# Nanobody swaps against a rhodanese domain-containing protein

The target is a rhodanese domain-containing protein from Streptosporangiales.

Target sequence: MTPGQARAVAEEFFNGVRPLTQALEVVVYGFKDGYVAWGREPGPEDPFTPPDIAGSGCIVIDGATGAIAIRPLLSPETVAAQWPG

Starting nanobody, numbered sequentially like the target: QVQLVESGGGLVQAGGSLRLSCAASGSSFIVSIMGWYRQAPGKERELVAAIGFFGGTNYADSVKGRFTISRDNAKNTVYLQMNSLKPEDTAVYYCNFKVFESSGGYVVGKHYWGKGTPVTVSS

All structures and effects of swaps described here are computed predictions, not measurements.

## S32→T

Binder S32 rests against target F13. What does threonine's extra methyl group do?

The swap is predicted to be neutral, so the starting design remains the template, the best design so far. T32 keeps the contact and adds a hydrogen bond to target E12, which may only replace bonds to water.

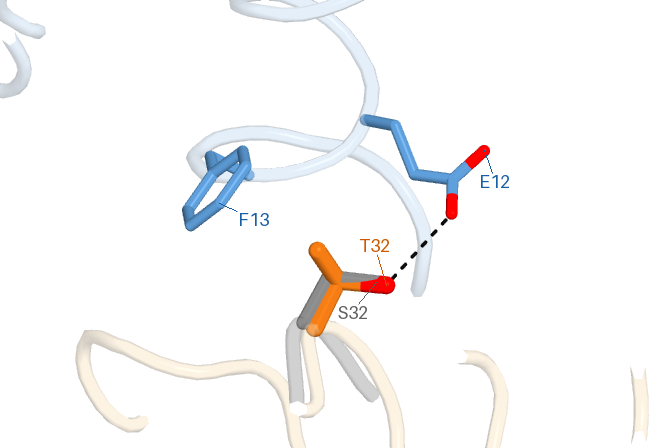
S32→T beside target E12 and F13, with the old side chain gray, the new one orange and target residues blue. Only one of the repeated predictions is pictured each time, with dashes for its possible hydrogen bonds; the text goes by what most predictions agree on, which may be fewer bonds.

## G109→L

Binder G109, in CDR3, has no steady contact with the target. Does adding a side chain matter?

Leucine is expected to help, and this mutant becomes the template. L109 lies against target E12, while binder K98 loses its packing there and binder I30 leaves target F13. Leucine probably covers the nonpolar stem of the glutamate, which glycine cannot reach.

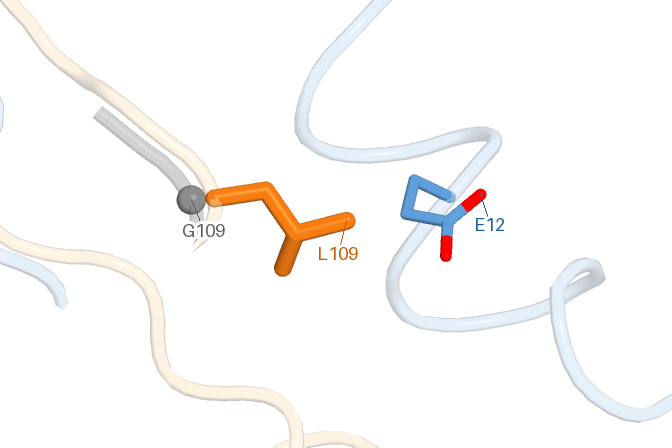
G109→L beside target E12.

## I30→Y

In CDR1, binder I30 now touches target I70. How does an aromatic ring fare here?

The calculation disfavors it. Y30 reaches both target I68 and I70, so the contacts alone do not explain the setback.

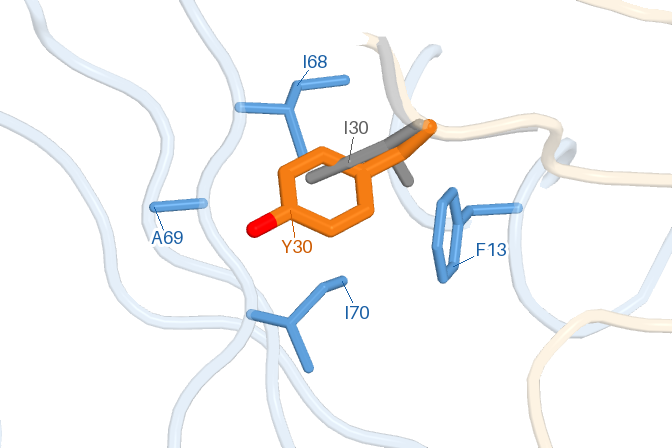
I30→Y with target F13, I68, A69 and I70.

## F54→H + F100→N

Binder F54, in CDR2, meets target F13, F14, G57 and I70. Binder F100, in CDR3, meets target V9, E12, F13 and I68. Can polar residues stand in?

This mutant is predicted to destabilize the complex severely, and it cannot be placed reliably on the target. Polar groups likely suit this largely hydrophobic surface poorly, though each swap's share is unknown.

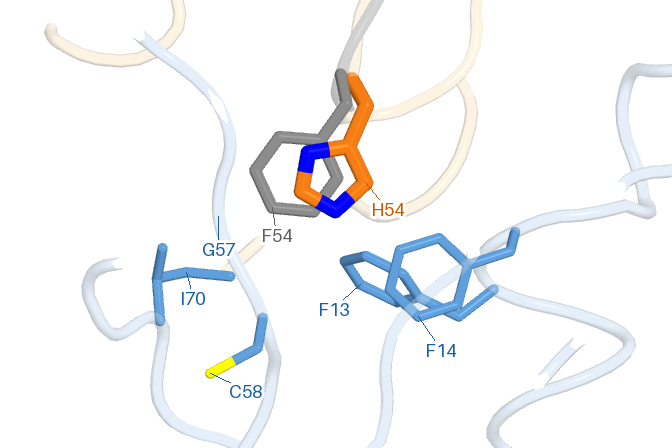
F54→H laid onto the template's pose, with target F13, F14, G57, C58 and I70.

## T57→I + L109→Y

Binder T57, in CDR2, grazes target V17, and binder L109 lies against target E12. What follows from enlarging both?

Predicted affinity hardly moves, and the template stays. I57 brushes target Q22, Y109 keeps the packing on target E12 and adds a hydrogen bond, and binder I30 regains target F13. Covering the glutamate may matter more than bonding to it.

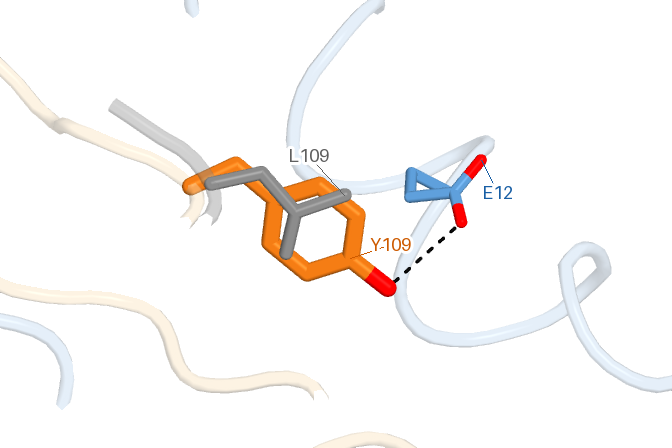
L109→Y beside target E12.

## I51→V + G105→R

Binder I51, in CDR2, skims target V17, while binder G105, in CDR3, skims target A64 and T65. What if one shrinks and the other gains a charge?

The calculation shows no preference, and neither swap is kept. V51 stays marginal, binder S102 loses target G66, and R105 finds no steady partner, perhaps facing solvent.

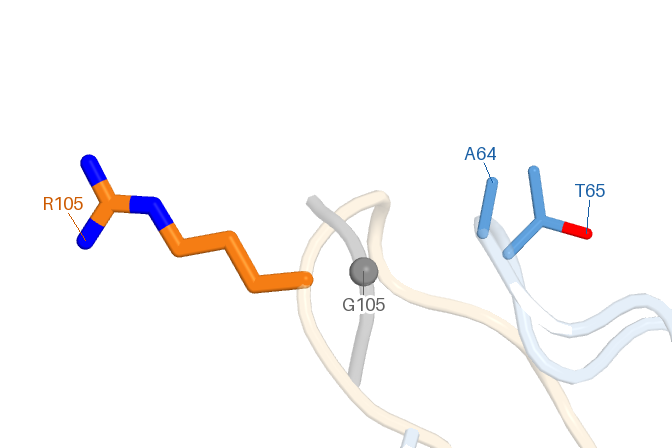
G105→R near target A64 and T65.

## V107→T

In CDR3, binder V107 sits against target M1, V9 and G66. What happens when a hydroxyl replaces one methyl?

The swap is expected to enhance affinity and joins the template. T107 contacts target V9 and I68 and hydrogen-bonds to the backbone of target G66, while binder S102 gains target A67. Threonine seems to preserve valine's compact shape while satisfying a polar backbone group.

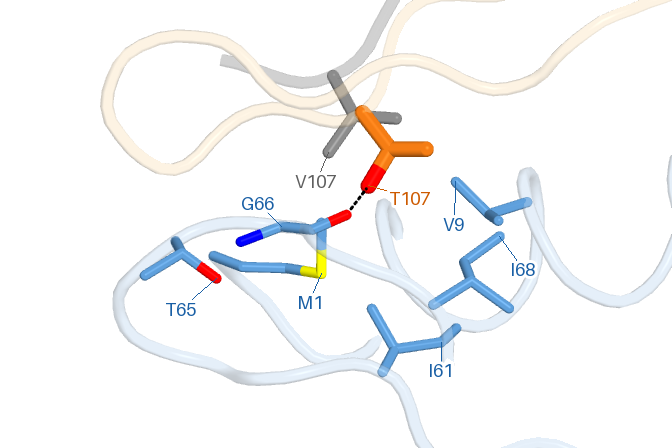
V107→T among target M1, V9, I61, T65, G66 and I68.

## I30→D + I33→N

Binder I30 touches target I70, and binder I33 touches target G16 and V17. How does CDR1 respond to two polar replacements?

Together they are predicted to stabilize the complex, and both enter the template. D30 has no steady contact, while N33 hydrogen-bonds to the backbone of target E12 and F13 and still touches V17. Binder V31 now meets target F13, I68 and I70, as binder S32 and N58 lose their packing on target F13 and V17, respectively. The loop may settle into a better fit, but neither swap can be credited alone.

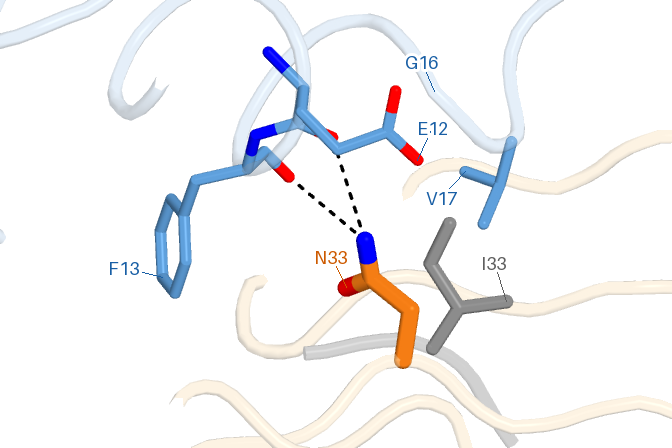
I33→N with target E12, F13, G16 and V17.

## F54→M + S102→P

Binder F54 contacts target F13, F14, G57, C58 and I70, and binder S102, in CDR3, contacts target G66 and A67. What do methionine and proline change?

The pair is predicted to be neutral and is not adopted. M54 keeps every partner but C58, P102 keeps both, and binder G105 gains a backbone hydrogen bond with target A64. Flexible methionine may cover much the same surface as the ring.

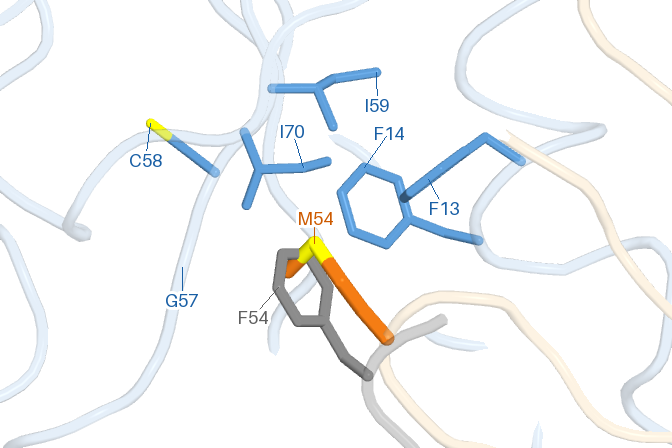
F54→M among target F13, F14, G57, C58, I59 and I70.

## I51→V

Binder I51 only just reaches target V17. What does valine do on its own?

It is expected neither to help nor to hurt, leaving the template unchanged. V51 makes the same glancing contact, which probably contributes little.

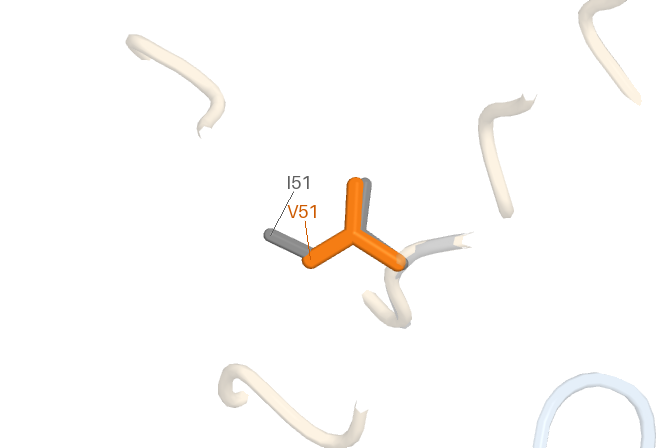
I51→V, with no target residue close enough to draw.

## S102→T

Binder S102 lies along target G66 and A67. Does branching make a difference?

The calculation finds essentially none, so serine stays. T102 keeps both contacts, and binder Y106 gains a backbone hydrogen bond with target T65, without evident benefit.

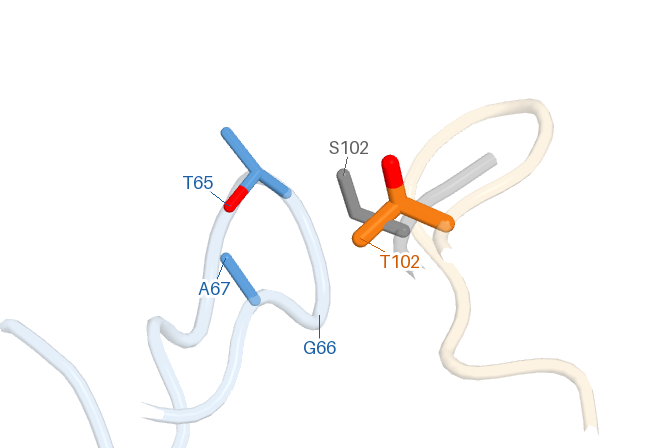
S102→T beside target T65, G66 and A67.

## F54→L + G105→L

Binder F54 covers target F13, F14, G57, C58 and I70, while binder G105 brushes target M1 and the G63–G66 loop. How do two leucines fare?

They are expected to reduce affinity sharply, and no reliable binding arrangement emerges. Branched leucine may fit position 54 worse than methionine does, or crowd the target loop from position 105, where arginine might swing clear. This mutant cannot separate those possibilities.

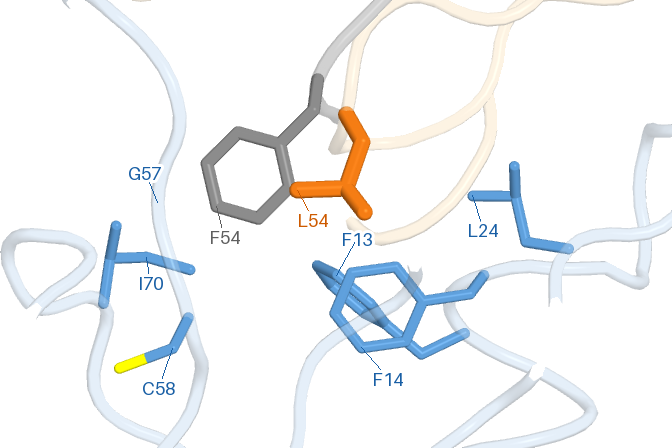
F54→L laid onto the template's pose, with target F13, F14, L24, G57, C58 and I70.

## F100→Y

Binder F100 presses against target E12, F13 and I68. What comes of adding a hydroxyl to the ring?

Tyrosine is predicted to be deleterious. Y100 keeps those partners and hydrogen-bonds to the backbone of target E12, but binder N33 loses its own bond to that backbone. The two may compete for one site.

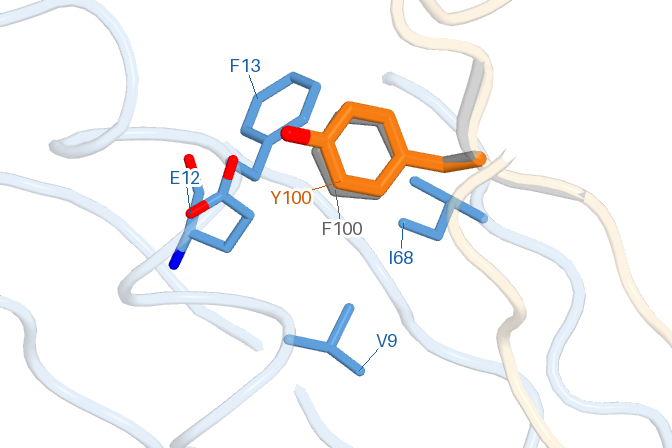
F100→Y with target V9, E12, F13 and I68.

## I51→L + F100→V

Binder I51 grazes target V17, and binder F100 meets target E12, F13 and I68. What if both change shape but stay hydrophobic?

The calculation strongly disfavors this mutant and gives it no dependable placement. Losing the large ring is the likelier cause, since position 51 is peripheral, but the swaps are not isolated.

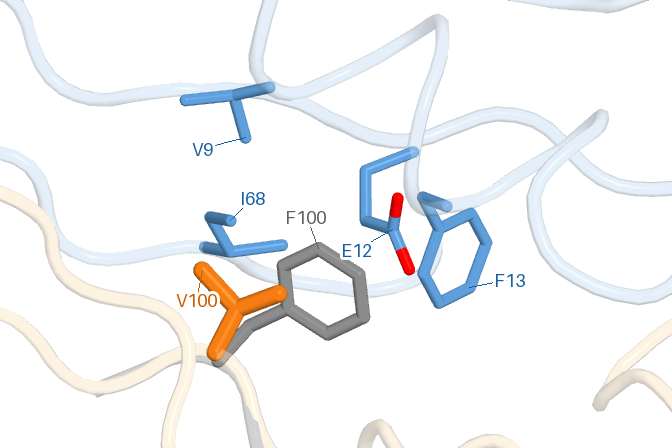
F100→V with target V9, E12, F13 and I68.

## N33→W

Binder N33 bonds to the backbone of target E12 and F13 and touches V17. How does tryptophan compare?

It is expected to hurt. W33 keeps only the F13 bond and spreads across target F14 through R18. Binder L47 and K98 gain target V17, and binder S32 regains target F13, but binder V31 loses target F13, I68 and I70. The bulky ring probably shifts CDR1 out of a better arrangement.

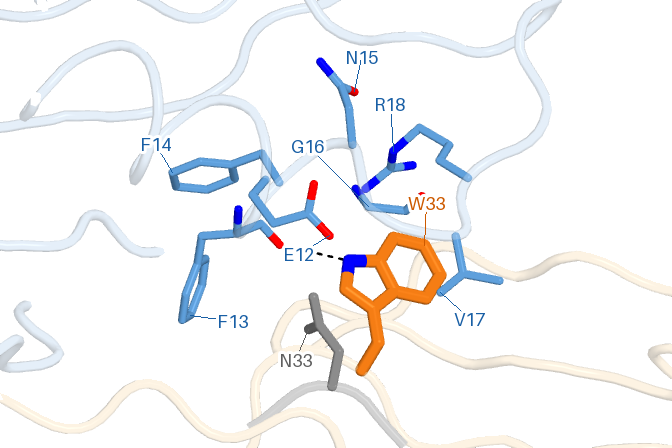
N33→W along target E12 through R18.

## F100→G

Binder F100 sets its ring against target E12, F13 and I68. What happens without a side chain?

A large loss of affinity is predicted. G100 scarcely reaches target F13 and I68. Binder F53 loses target F13, binder N33 trades its bond to that residue for packing, and binder F54 picks up target R18 and I59. The ring appears to anchor the surrounding interface.

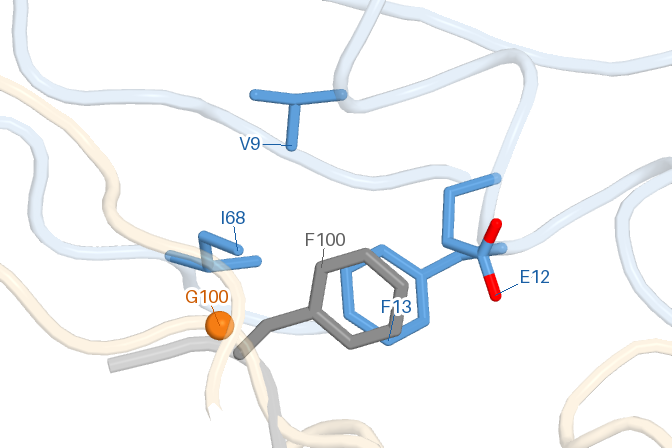
F100→G with target V9, E12, F13 and I68.

## T107→Q

Binder T107 touches target V9 and I68 and bonds to the backbone of target G66. Can a longer polar residue do the same job?

Glutamine is predicted to be highly deleterious. Q107 retains these contacts, yet binder V31 loses target F13, I68 and I70, while binder S32, N33 and F54 gain contacts with target F13, E12 and I59, respectively. The extra length may change how the whole nanobody sits.

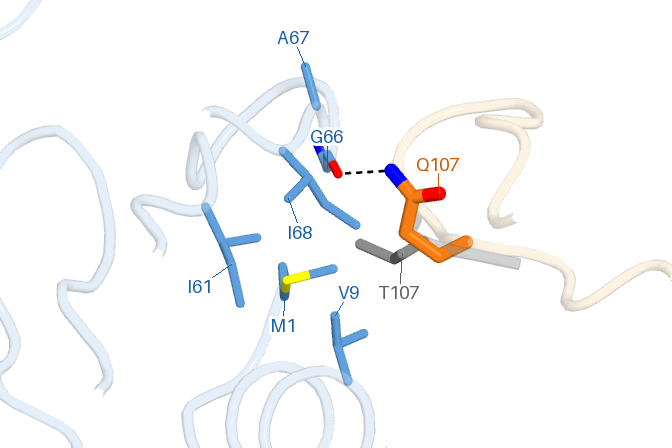
T107→Q among target M1, V9, I61, G66, A67 and I68.

## I51→A

Binder I51 makes only light contact with target V17. What does trimming it to a methyl group do?

Predicted stability is about the same, and the template keeps isoleucine. A51 still grazes target V17, suggesting that bulk here adds little.

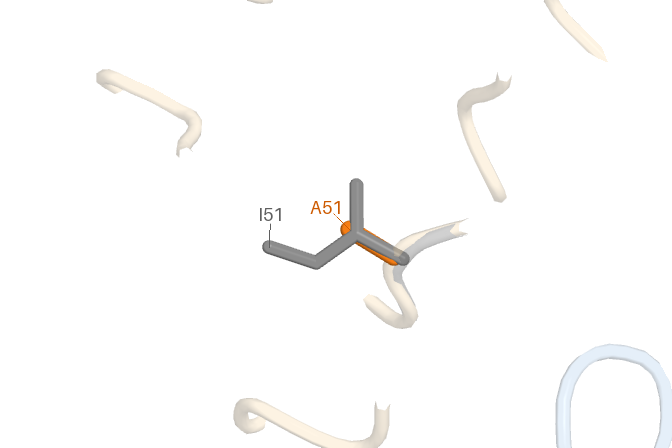
I51→A, with no target residue near enough to show.

## G56→D + S102→Y

Binder G56, in CDR2, skims target V17 and R18, and binder S102 contacts target G66 and A67. What do a negative charge and a ring bring?

The pair is expected to hurt badly. D56 forms a salt bridge with target R18, and Y102 adds target T65. However, binder V31 loses target I70, binder N33 its bond to target E12, and binder F54 target C58. Either swap might gain peripheral contacts at the center's expense.

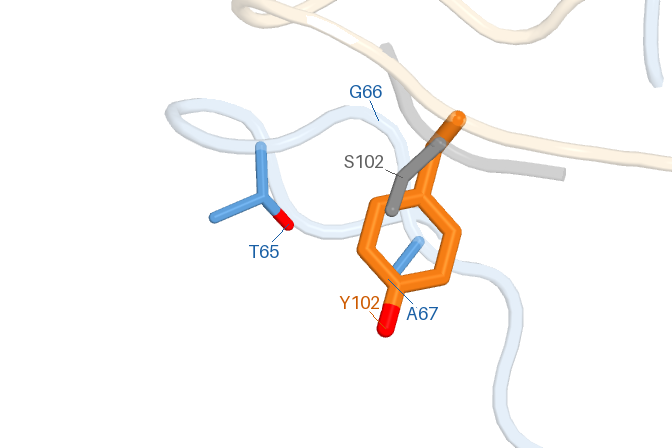
S102→Y beside target T65, G66 and A67.

## The design with I30→D + I33→N + V107→T + G109→L

The last template is the best design overall, and the calculation favors it strongly over the start.

Final sequence: QVQLVESGGGLVQAGGSLRLSCAASGSSFDVSNMGWYRQAPGKERELVAAIGFFGGTNYADSVKGRFTISRDNAKNTVYLQMNSLKPEDTAVYYCNFKVFESSGGYTVLKHYWGKGTPVTVSS

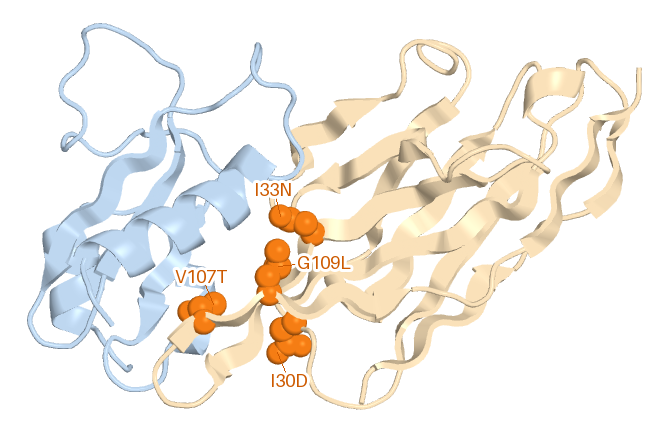
The final complex, with the target pale blue, the binder pale orange and side chains that differ from the start as orange spheres.

The predictions favor hydrophobic cover over target F13, I68 and I70, supplied by binder V31, F53, F54 and F100. Phenylalanine is the best residue tried at binder position 100, while position 54 accepts methionine, at least alongside S102→P.

Around that center, they favor compact polar side chains that reach the target's backbone: binder T107, and binder N33 as introduced with D30. Binder position 109 benefits from a side chain that covers target E12. Binder position 51 tolerates smaller residues, and 102 tolerates compact ones.

The predictions argue against removing or hydroxylating the binder's F100 ring, and against tyrosine at 30, tryptophan at 33 or glutamine at 107. The pairs F54→L + G105→L and G56→D + S102→Y are also disfavored. Extra contacts are not expected to pay when they displace binder V31 or break the backbone bonds of binder N33.